Residue replacements in a minibinder against adenine phosphoribosyltransferase

The target was adenine phosphoribosyltransferase from Pseudomonadota: MKQHPLAQYLEAVPDFPKEGILFQDISPLLRDHFVATIDAMSLLFSAKEWAEVDYLVGVESRGFIFASALALKHDKGFVKVRKPGKLPNVHASMEYGLEYGTDKLEMQKGNGKKVIICDDLIATGGSMQAAAKLCNEVGYEVVGMACLVDLKALNSFSHDGMTVRSVIQFDD

The starting binder, and first template, was: MDELDEELDRAMEEARRSGSKEAKARVYEIARRIMEELDLGDFTGFPIPKGVEFLRDRDRDRDR

Modelled complex:
């Protein structure tokens, strides 16, 4: 169907890292079109919506790229969600993934402020779900979720009636 | 790592057979685990396993 023009800058790398995988490399997009990418993500929310936001939350670690850039652009704070052992003063942890004990994310204590959560990709929705639950648990109010790429064919994810806003969608 | 490779193959066969969103999601999760085990979790990109159906210019005709 119609695709955002930025999708043309993804580079398909066959059989990487293993045979049977077509890796979609975002590096050319980041190198040559980063400002356009951040502007596109910024436009996922209206000026009125941005006025309600205090912080951008970035998910480990690729989400930091987009959340920090958006935070700078909109004069907001930046908060991290990380894997175990990578933050001091952890307040809460949340497991995710389809198999026992495979993945966990952690956050420091929040302060009641309103946040938008950002990541580079939503595939199954598991990591974003864990991040959203963590944000609520540590004391943030989640008012939006954004990503650069949404693999819509793999999820029907929502949180508190909100869906993820995305620049590039791979549907069916 | 050999276990993940075998698990990926089985999951891809199941996704091709069933076509379900759940089977495709499992294929992706195994591919993501492979990236992590190879210490490639910070690469800016994402793995699309063969047999997961969402290519941009896909021919709608399926092999019969």
């Amino acid at each position: 169907m119609k695709q955002h023009p930025l999708a043309q800058y993804l580079e398909a790398v066959p059989d990487f890292p293993k045979e049977g995988i077509l890796f979609q490399d975002i590096s050319p997009l980041l190198r040559d079109h980063f400002v356009a990418t951040i502007d596109a993500m910024s436009l996922l929310f209206s000026a009125k919506e941005w006025a309600e936001v205090d912080y951008l939350v970035g998910v480990e670690s690729r989400g930091f790229i987009f959340a920090s850039a958006l935070a700078l652009k909109h004069d907001k704070g930046f908060v991290k969600v990380r894997k175990p052992g990578k933050l001091p003063n952890v307040h809460a942890s949340m497991e995710y993934g389809l198999e026992y004990g495979t993945d966990k994310l952690e956050m420091q204590k929040g302060n009641g402020k309103k946040v938008i959560i950002c990541d580079d990709l939503i595939a199954t929705g598991g990591s974003m779900q864990a991040a959203a639950k963590l944000c609520n648990e540590v004391g943030y109010e989640v008012v939006g979720m954004a990503c650069l790429v949404d693999l819509k064919a793999l999820n029907s994810f929502s949180h508190d009636g909100m869906t993820v806003r995305s620049v590039i969608q791979f549907d069916d | 790592m050999d276990e993940l490779d075998e698990e990926l193959d089985r999951a891809m066969e199941e996704a091709r057979r069933s076509g379900s969103k759940e089977a495709k999601a499992r294929v992706y999760e195994i591919a993501r685990r492979i990236m992590e085990e190879l210490d490639l979790g910070d690469f800016t990109g994402f793995p699309i396993p063969k047999g997961v159906e969402f290519l941009r210019d896909r021919d709608r005709d399926r092999d019969r």

All structures and binding effects here are model predictions, and experiments might show otherwise.

Trial 1. Once Y28E and K50E were adopted, the binder was predicted to bind more loosely. No reliable pose emerged, so any explanation is tentative. Binder Tyr28, in the second helix, had rested against target Leu121, Ala123, Leu151 and Leu154, a nonpolar patch ill suited to a charge. Loop residue Lys50 had paired with target Asp15, which glutamate would likely repel.

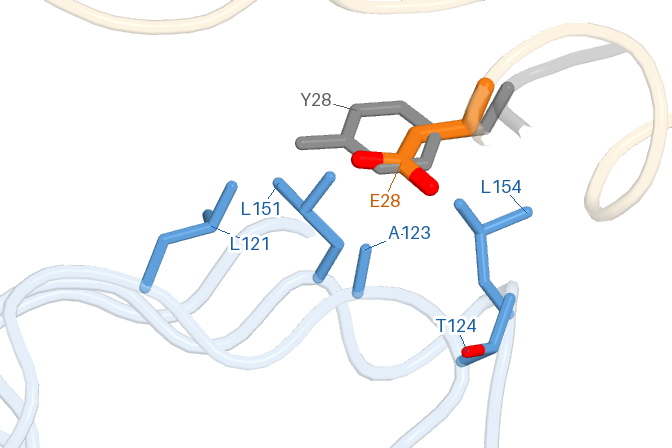
Y28E by target Leu121, Ala123, Leu151 and Leu154, with the old side chain gray, the new one orange and target residues blue. In every panel, a dashed line is a polar contact in that particular model; the text goes by what most predictions agree on, which may be fewer bonds.

Trial 2. Per the model, L8M, P47L and F54A probably lowered affinity. Again the binder could not be placed with confidence. Its Phe54 had covered target Leu154, a job alanine is small for, while Pro47 had only grazed the target and Leu8 had no lasting contact. The cause stayed unresolved.

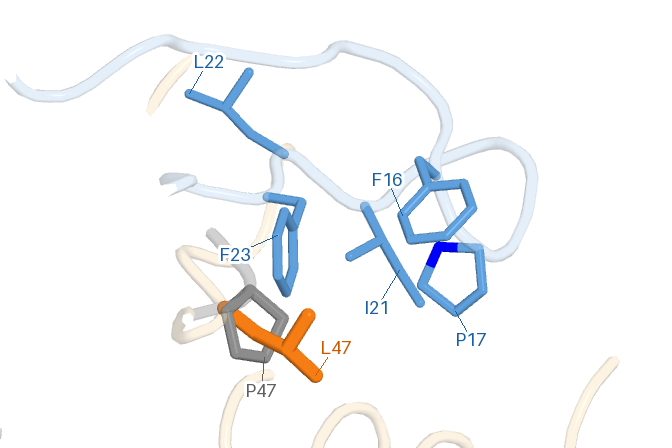
P47L near target Ile21, Leu22 and Phe23.

Trial 3. When M12L and K50M were modeled, the complex was greatly stabilized. Binder Met50 gave up the salt bridge to target Asp15 but kept the backbone hydrogen bond to Gly20 and spread across Pro14, Ile21 and Leu22. In the binder's first helix, Leu12 settled against target Gly20, which methionine had only brushed. Burying nonpolar surface apparently outweighed the lost charge pair. This became the template.

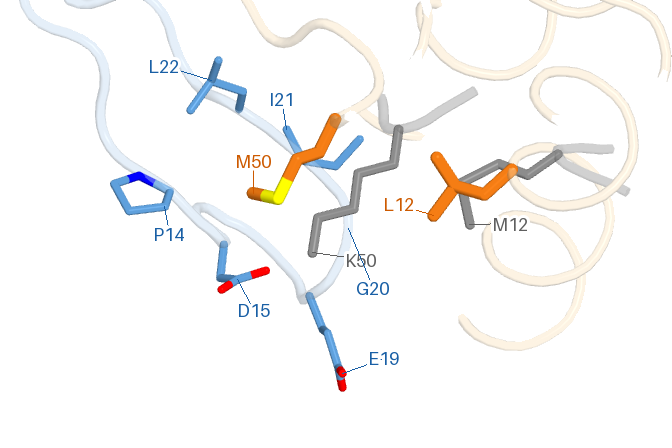
K50M and M12L by target Pro14, Asp15, Gly20, Ile21 and Leu22.

Trial 4. With D42Y and R56K present, the binder's predicted hold loosened. Binder Tyr42, like the aspartate, merely skimmed target Ser61 and Arg62. In the binder's tail, Arg56 had hydrogen-bonded to the backbone of target Asp172, whereas the shorter lysine found no stable partner, a possible cause.

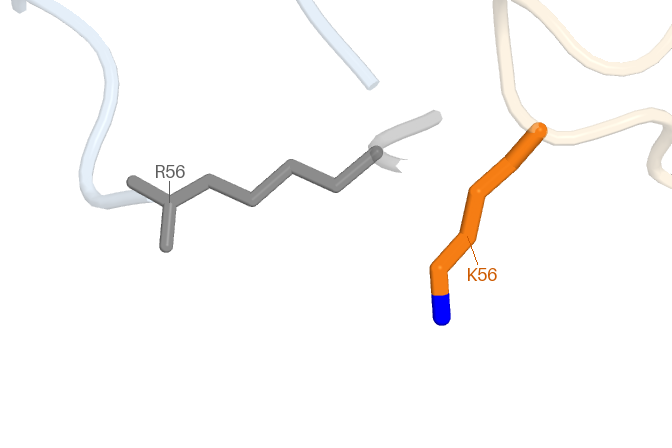
R56K, with the old binder overlaid on the new pose and no target residue near enough to draw.

Trial 5. Once I48R and L55Y were adopted, computed binding was much looser. On the binder's strand, Arg48 reached target Phe170 and formed a salt bridge with Asp172, but lost isoleucine's packing against Leu22 and Gln24. A charge probably suited this largely nonpolar site poorly. Binder position 55 had no consistent contact before or after.

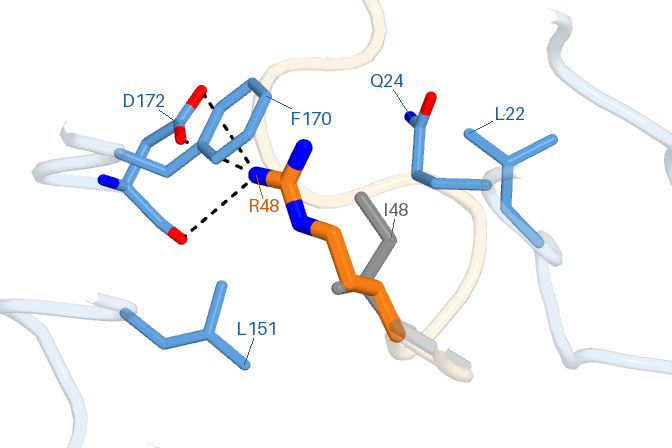
I48R among target Leu22, Gln24, Phe170 and Asp172.

Trial 6. Per the model, F43Y and I48L probably boosted affinity. Binder loop residue Tyr43 still lay against target Phe23 and Asp25, and its hydroxyl allowed new hydrogen bonds to Asp25 and Ser27. Binder Leu48 kept the backbone bond to target Leu22 while shifting its packing from that residue to Leu151 and Phe170. Either replacement could have helped, and both entered the template.

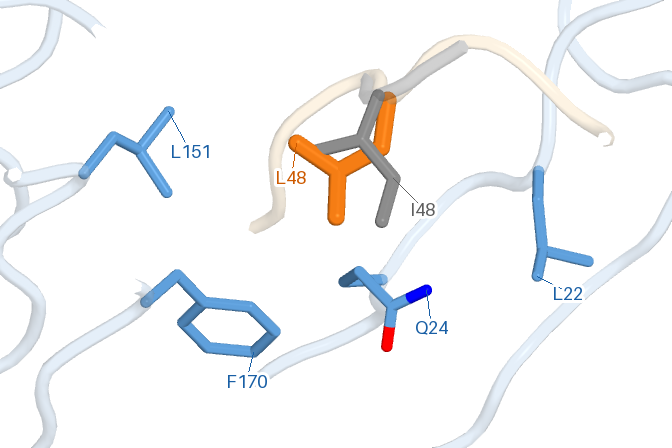
I48L among target Leu22, Gln24, Leu151 and Phe170.

Trial 7. When L12D, K24R and E29I were modeled, the complex was destabilized. Binder Asp12 drew back from target Gly20, and binder Met50 lost touch with Pro14 and Ile21, suggesting that the charge disturbed this nonpolar cluster. In the binder's second helix, Arg24 gained contact with target Leu154, while Ile29 stayed against Tyr100 and Thr124 without glutamate's hydrogen bond to the threonine.

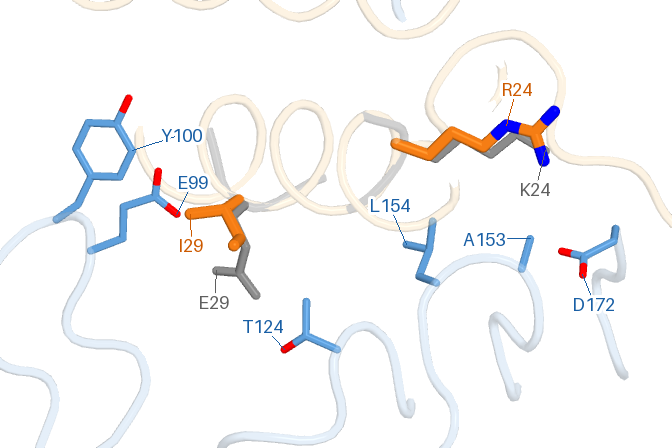
E29I and K24R near target Tyr100, Thr124 and Leu154.

Trial 8. With G41I and D42H present, the predicted hold loosened sharply. The binder's loop lost its hydrogen bonds from the Gly41 backbone to target Arg62 and from Asp42 to target Ser61. Glycine permits backbone angles that branched isoleucine resists, so the loop may have changed shape, though histidine could also have contributed.

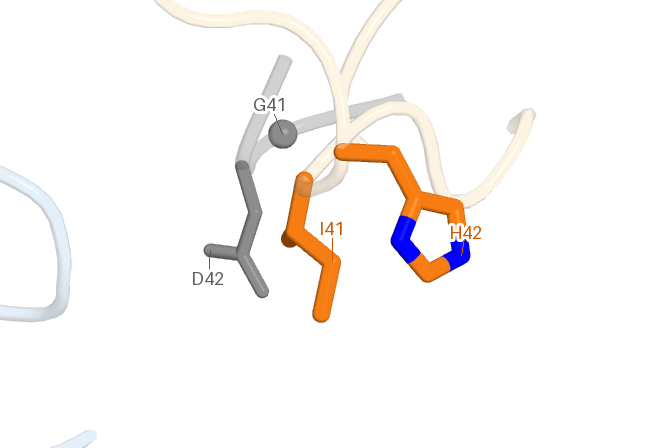
D42H and G41I, with the old binder overlaid on the new pose and no target residue near enough to draw.

Trial 9. Once L8F and F46L were adopted, the binder was expected to bind far more loosely. Its strand residue Phe46 had filled a pocket formed by target Gln24, Ile26, Leu121, Val149, Leu151 and Phe170. Leucine kept the backbone bond to Gln24 but no longer reached Ile26, Leu151 or Phe170, probably leaving the pocket underfilled. Binder Phe8 added contact with target Gly20.

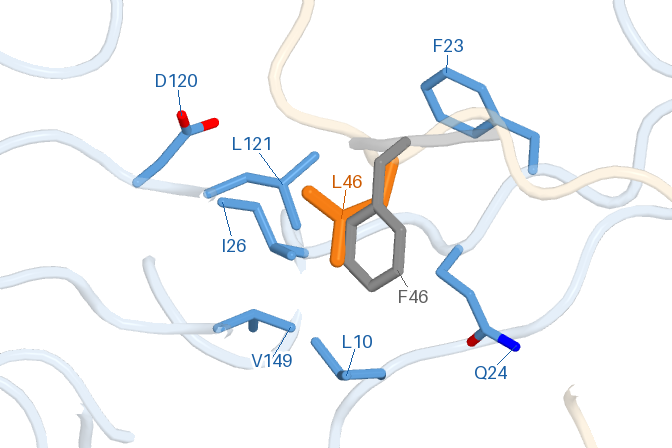
F46L by target Gln24, Ile26, Leu121 and Val149.

Trial 10. Per the model, R16Q and K24E probably lowered affinity. Binder Arg16 had only brushed target Gly20, and Lys24 had brushed target Leu154 and Asp172. Gln16 made no lasting contact, Glu24 still grazed Leu154, and binder Lys21 slipped off that leucine. These small changes did not clearly explain the result.

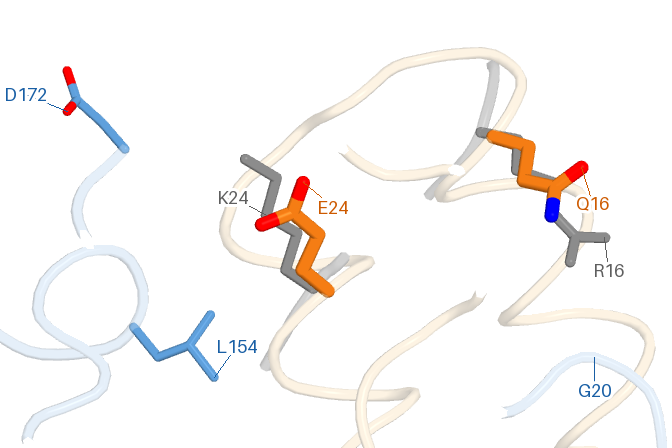
K24E and R16Q near target Gly20, Leu154 and Asp172.

Trial 11. When E7D, E29R and D42E were modeled, the complex was essentially unaffected. Binder Arg29 exchanged contacts with target Tyr100 and Thr124 for a salt bridge to Glu99, perhaps an even trade. Binder Glu42 kept the hydrogen bond to target Ser61, though near the like-charged Glu60, and position 7 remained peripheral. The template stayed.

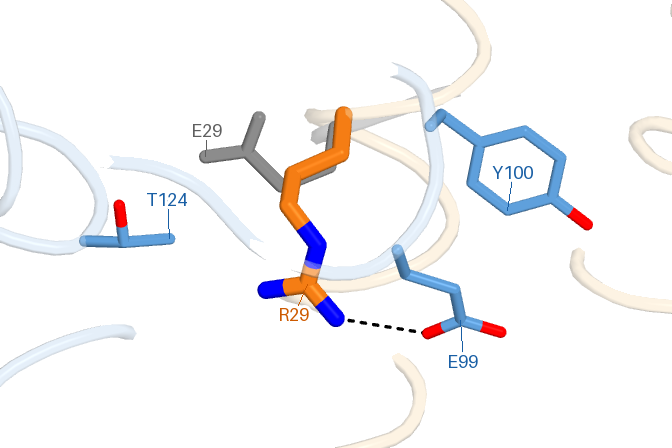
E29R near target Glu99, Tyr100 and Thr124.

Trial 12. With D5P and R56I present, the computed hold loosened. Binder Pro5 could not keep aspartate's salt bridge to target Lys18, and proline may also have strained the first helix. Binder Ile56 lost arginine's contact with target Asp171 and only grazed Met1.

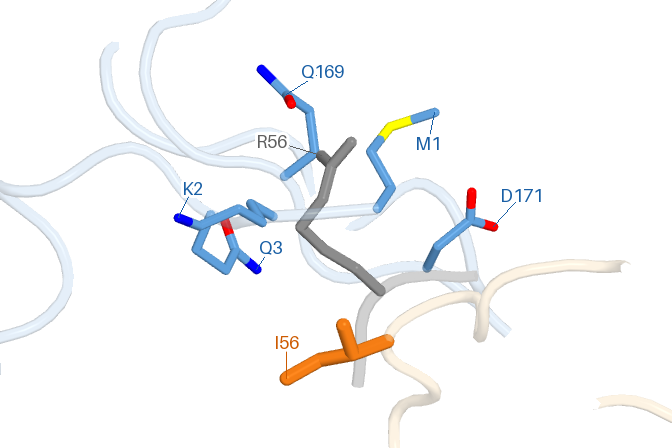
R56I near target Met1 and Asp171.

Trial 13. Once D5E, K24L and E29L were adopted, the binder was predicted to bind more tightly. Its Glu5 preserved the salt bridge to target Lys18. Binder Leu24 nestled against target Leu154, which lysine had hardly reached, and Leu29 lay against Tyr100 and Thr124 without the former hydrogen bond. Nonpolar packing along the second helix plausibly helped, but no replacement was isolated. This became the template.

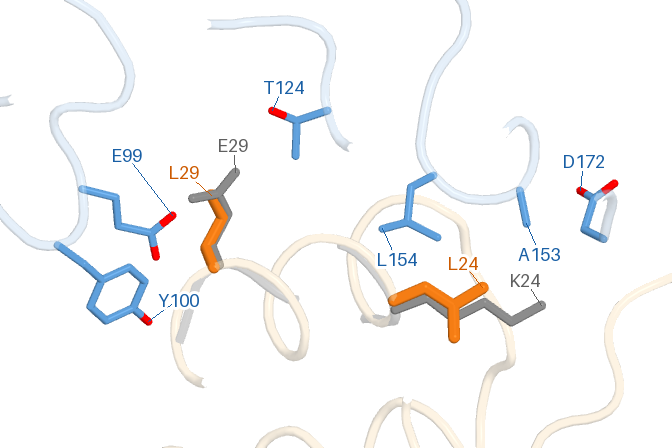
E29L and K24L near target Tyr100, Thr124 and Leu154.

Trial 14. Per the model, R26H and F46L probably lowered affinity greatly. In the binder's second helix, His26 still touched target Tyr100 but lacked arginine's hydrogen bond to it. Binder Leu46 again fell short of target Ile26 and Phe170. A large predicted loss alongside different partners pointed to F46L, although it was never tried alone.

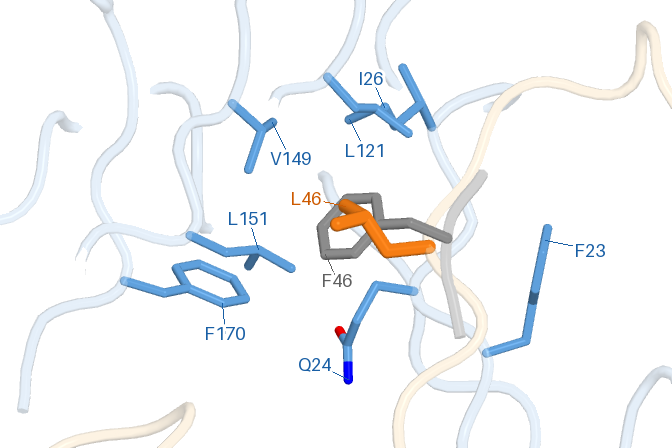
F46L among target Ile26, Leu121, Val149, Leu151 and Phe170.

Trial 15. When R26Y and L29K were modeled, the complex was about as stable as before. Binder Tyr26 reproduced arginine's packing and hydrogen bond with target Tyr100. Binder Lys29 left Tyr100, stayed on target Thr124 and paired with Glu99, which apparently compensated. The template was kept.

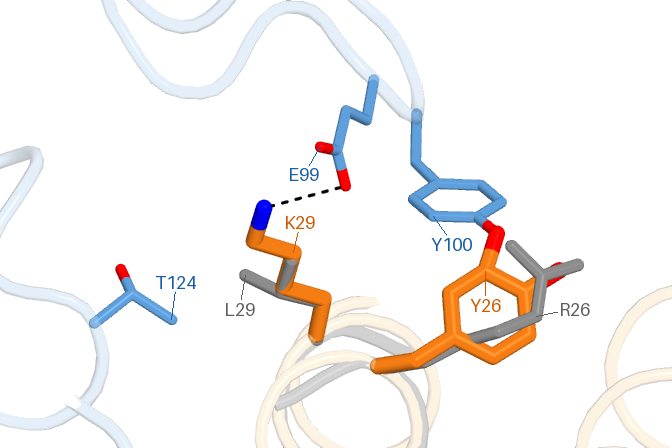
L29K and R26Y near target Glu99, Tyr100 and Thr124.

Trial 16. With D2E, E7A and L55S present, the predicted hold changed little. Binder position 2 remained unengaged, and Ala7 met target Tyr100, which glutamate had only skimmed. Binder Ser55 lost leucine's packing against target Asp171 but retained the backbone hydrogen bond, which needs no particular side chain. The template was kept.

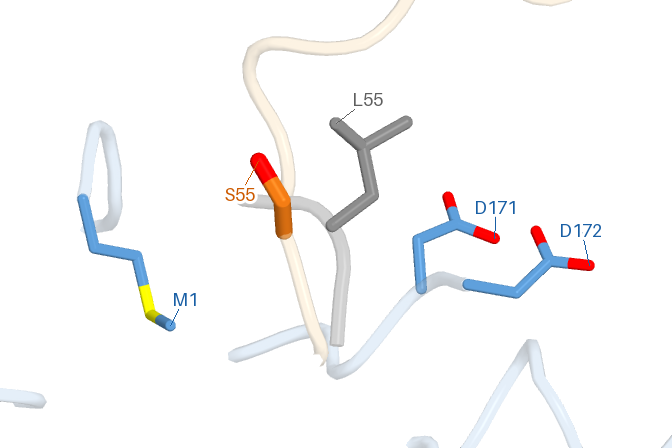
L55S near target Asp171 and Asp172.

The best design came from trial 13. It carried D5E, M12L, K24L, E29L, F43Y, I48L and K50M, and was predicted to bind far better than the start, with a confidently modeled interface.

Its sequence was: MDELEEELDRALEEARRSGSKEALARVYLIARRIMEELDLGDYTGFPLPMGVEFLRDRDRDRDR

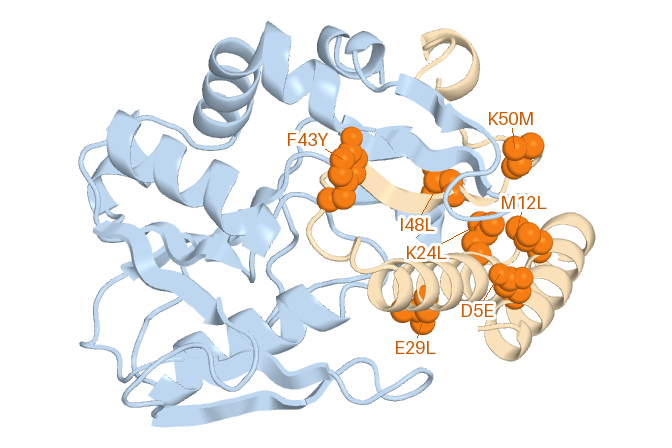
The final complex, with the target pale blue, the binder pale orange and side chains differing from the start as orange spheres.

The predictions favored a binder whose strand and flanking loops made backbone hydrogen bonds to target Gly20, Leu22, Gln24 and Ile26, with Phe46 filling the adjacent pocket. Around that anchor, they favored nonpolar side chains at binder positions 12, 48 and 50, and a tyrosine at 43 to bond with target Asp25 and Ser27. On the binder's second helix, the preferred design set Tyr28 and Leu24 against the nonpolar patch around target Leu154, and a hydrogen-bonding residue at 26 against target Tyr100. Position 29 accepted leucine, or a positive charge facing target Glu99. The favored binder also kept Gly41, acidic residues at 5 and 42, Phe54 and Arg56.

The predictions argued against shrinking binder Phe46, putting bulk at 41 and 42, placing proline at 5, or putting acids at 12 and 28 or arginine at 48, even where a salt bridge resulted. Because every trial combined replacements, each single-position preference remains an inference.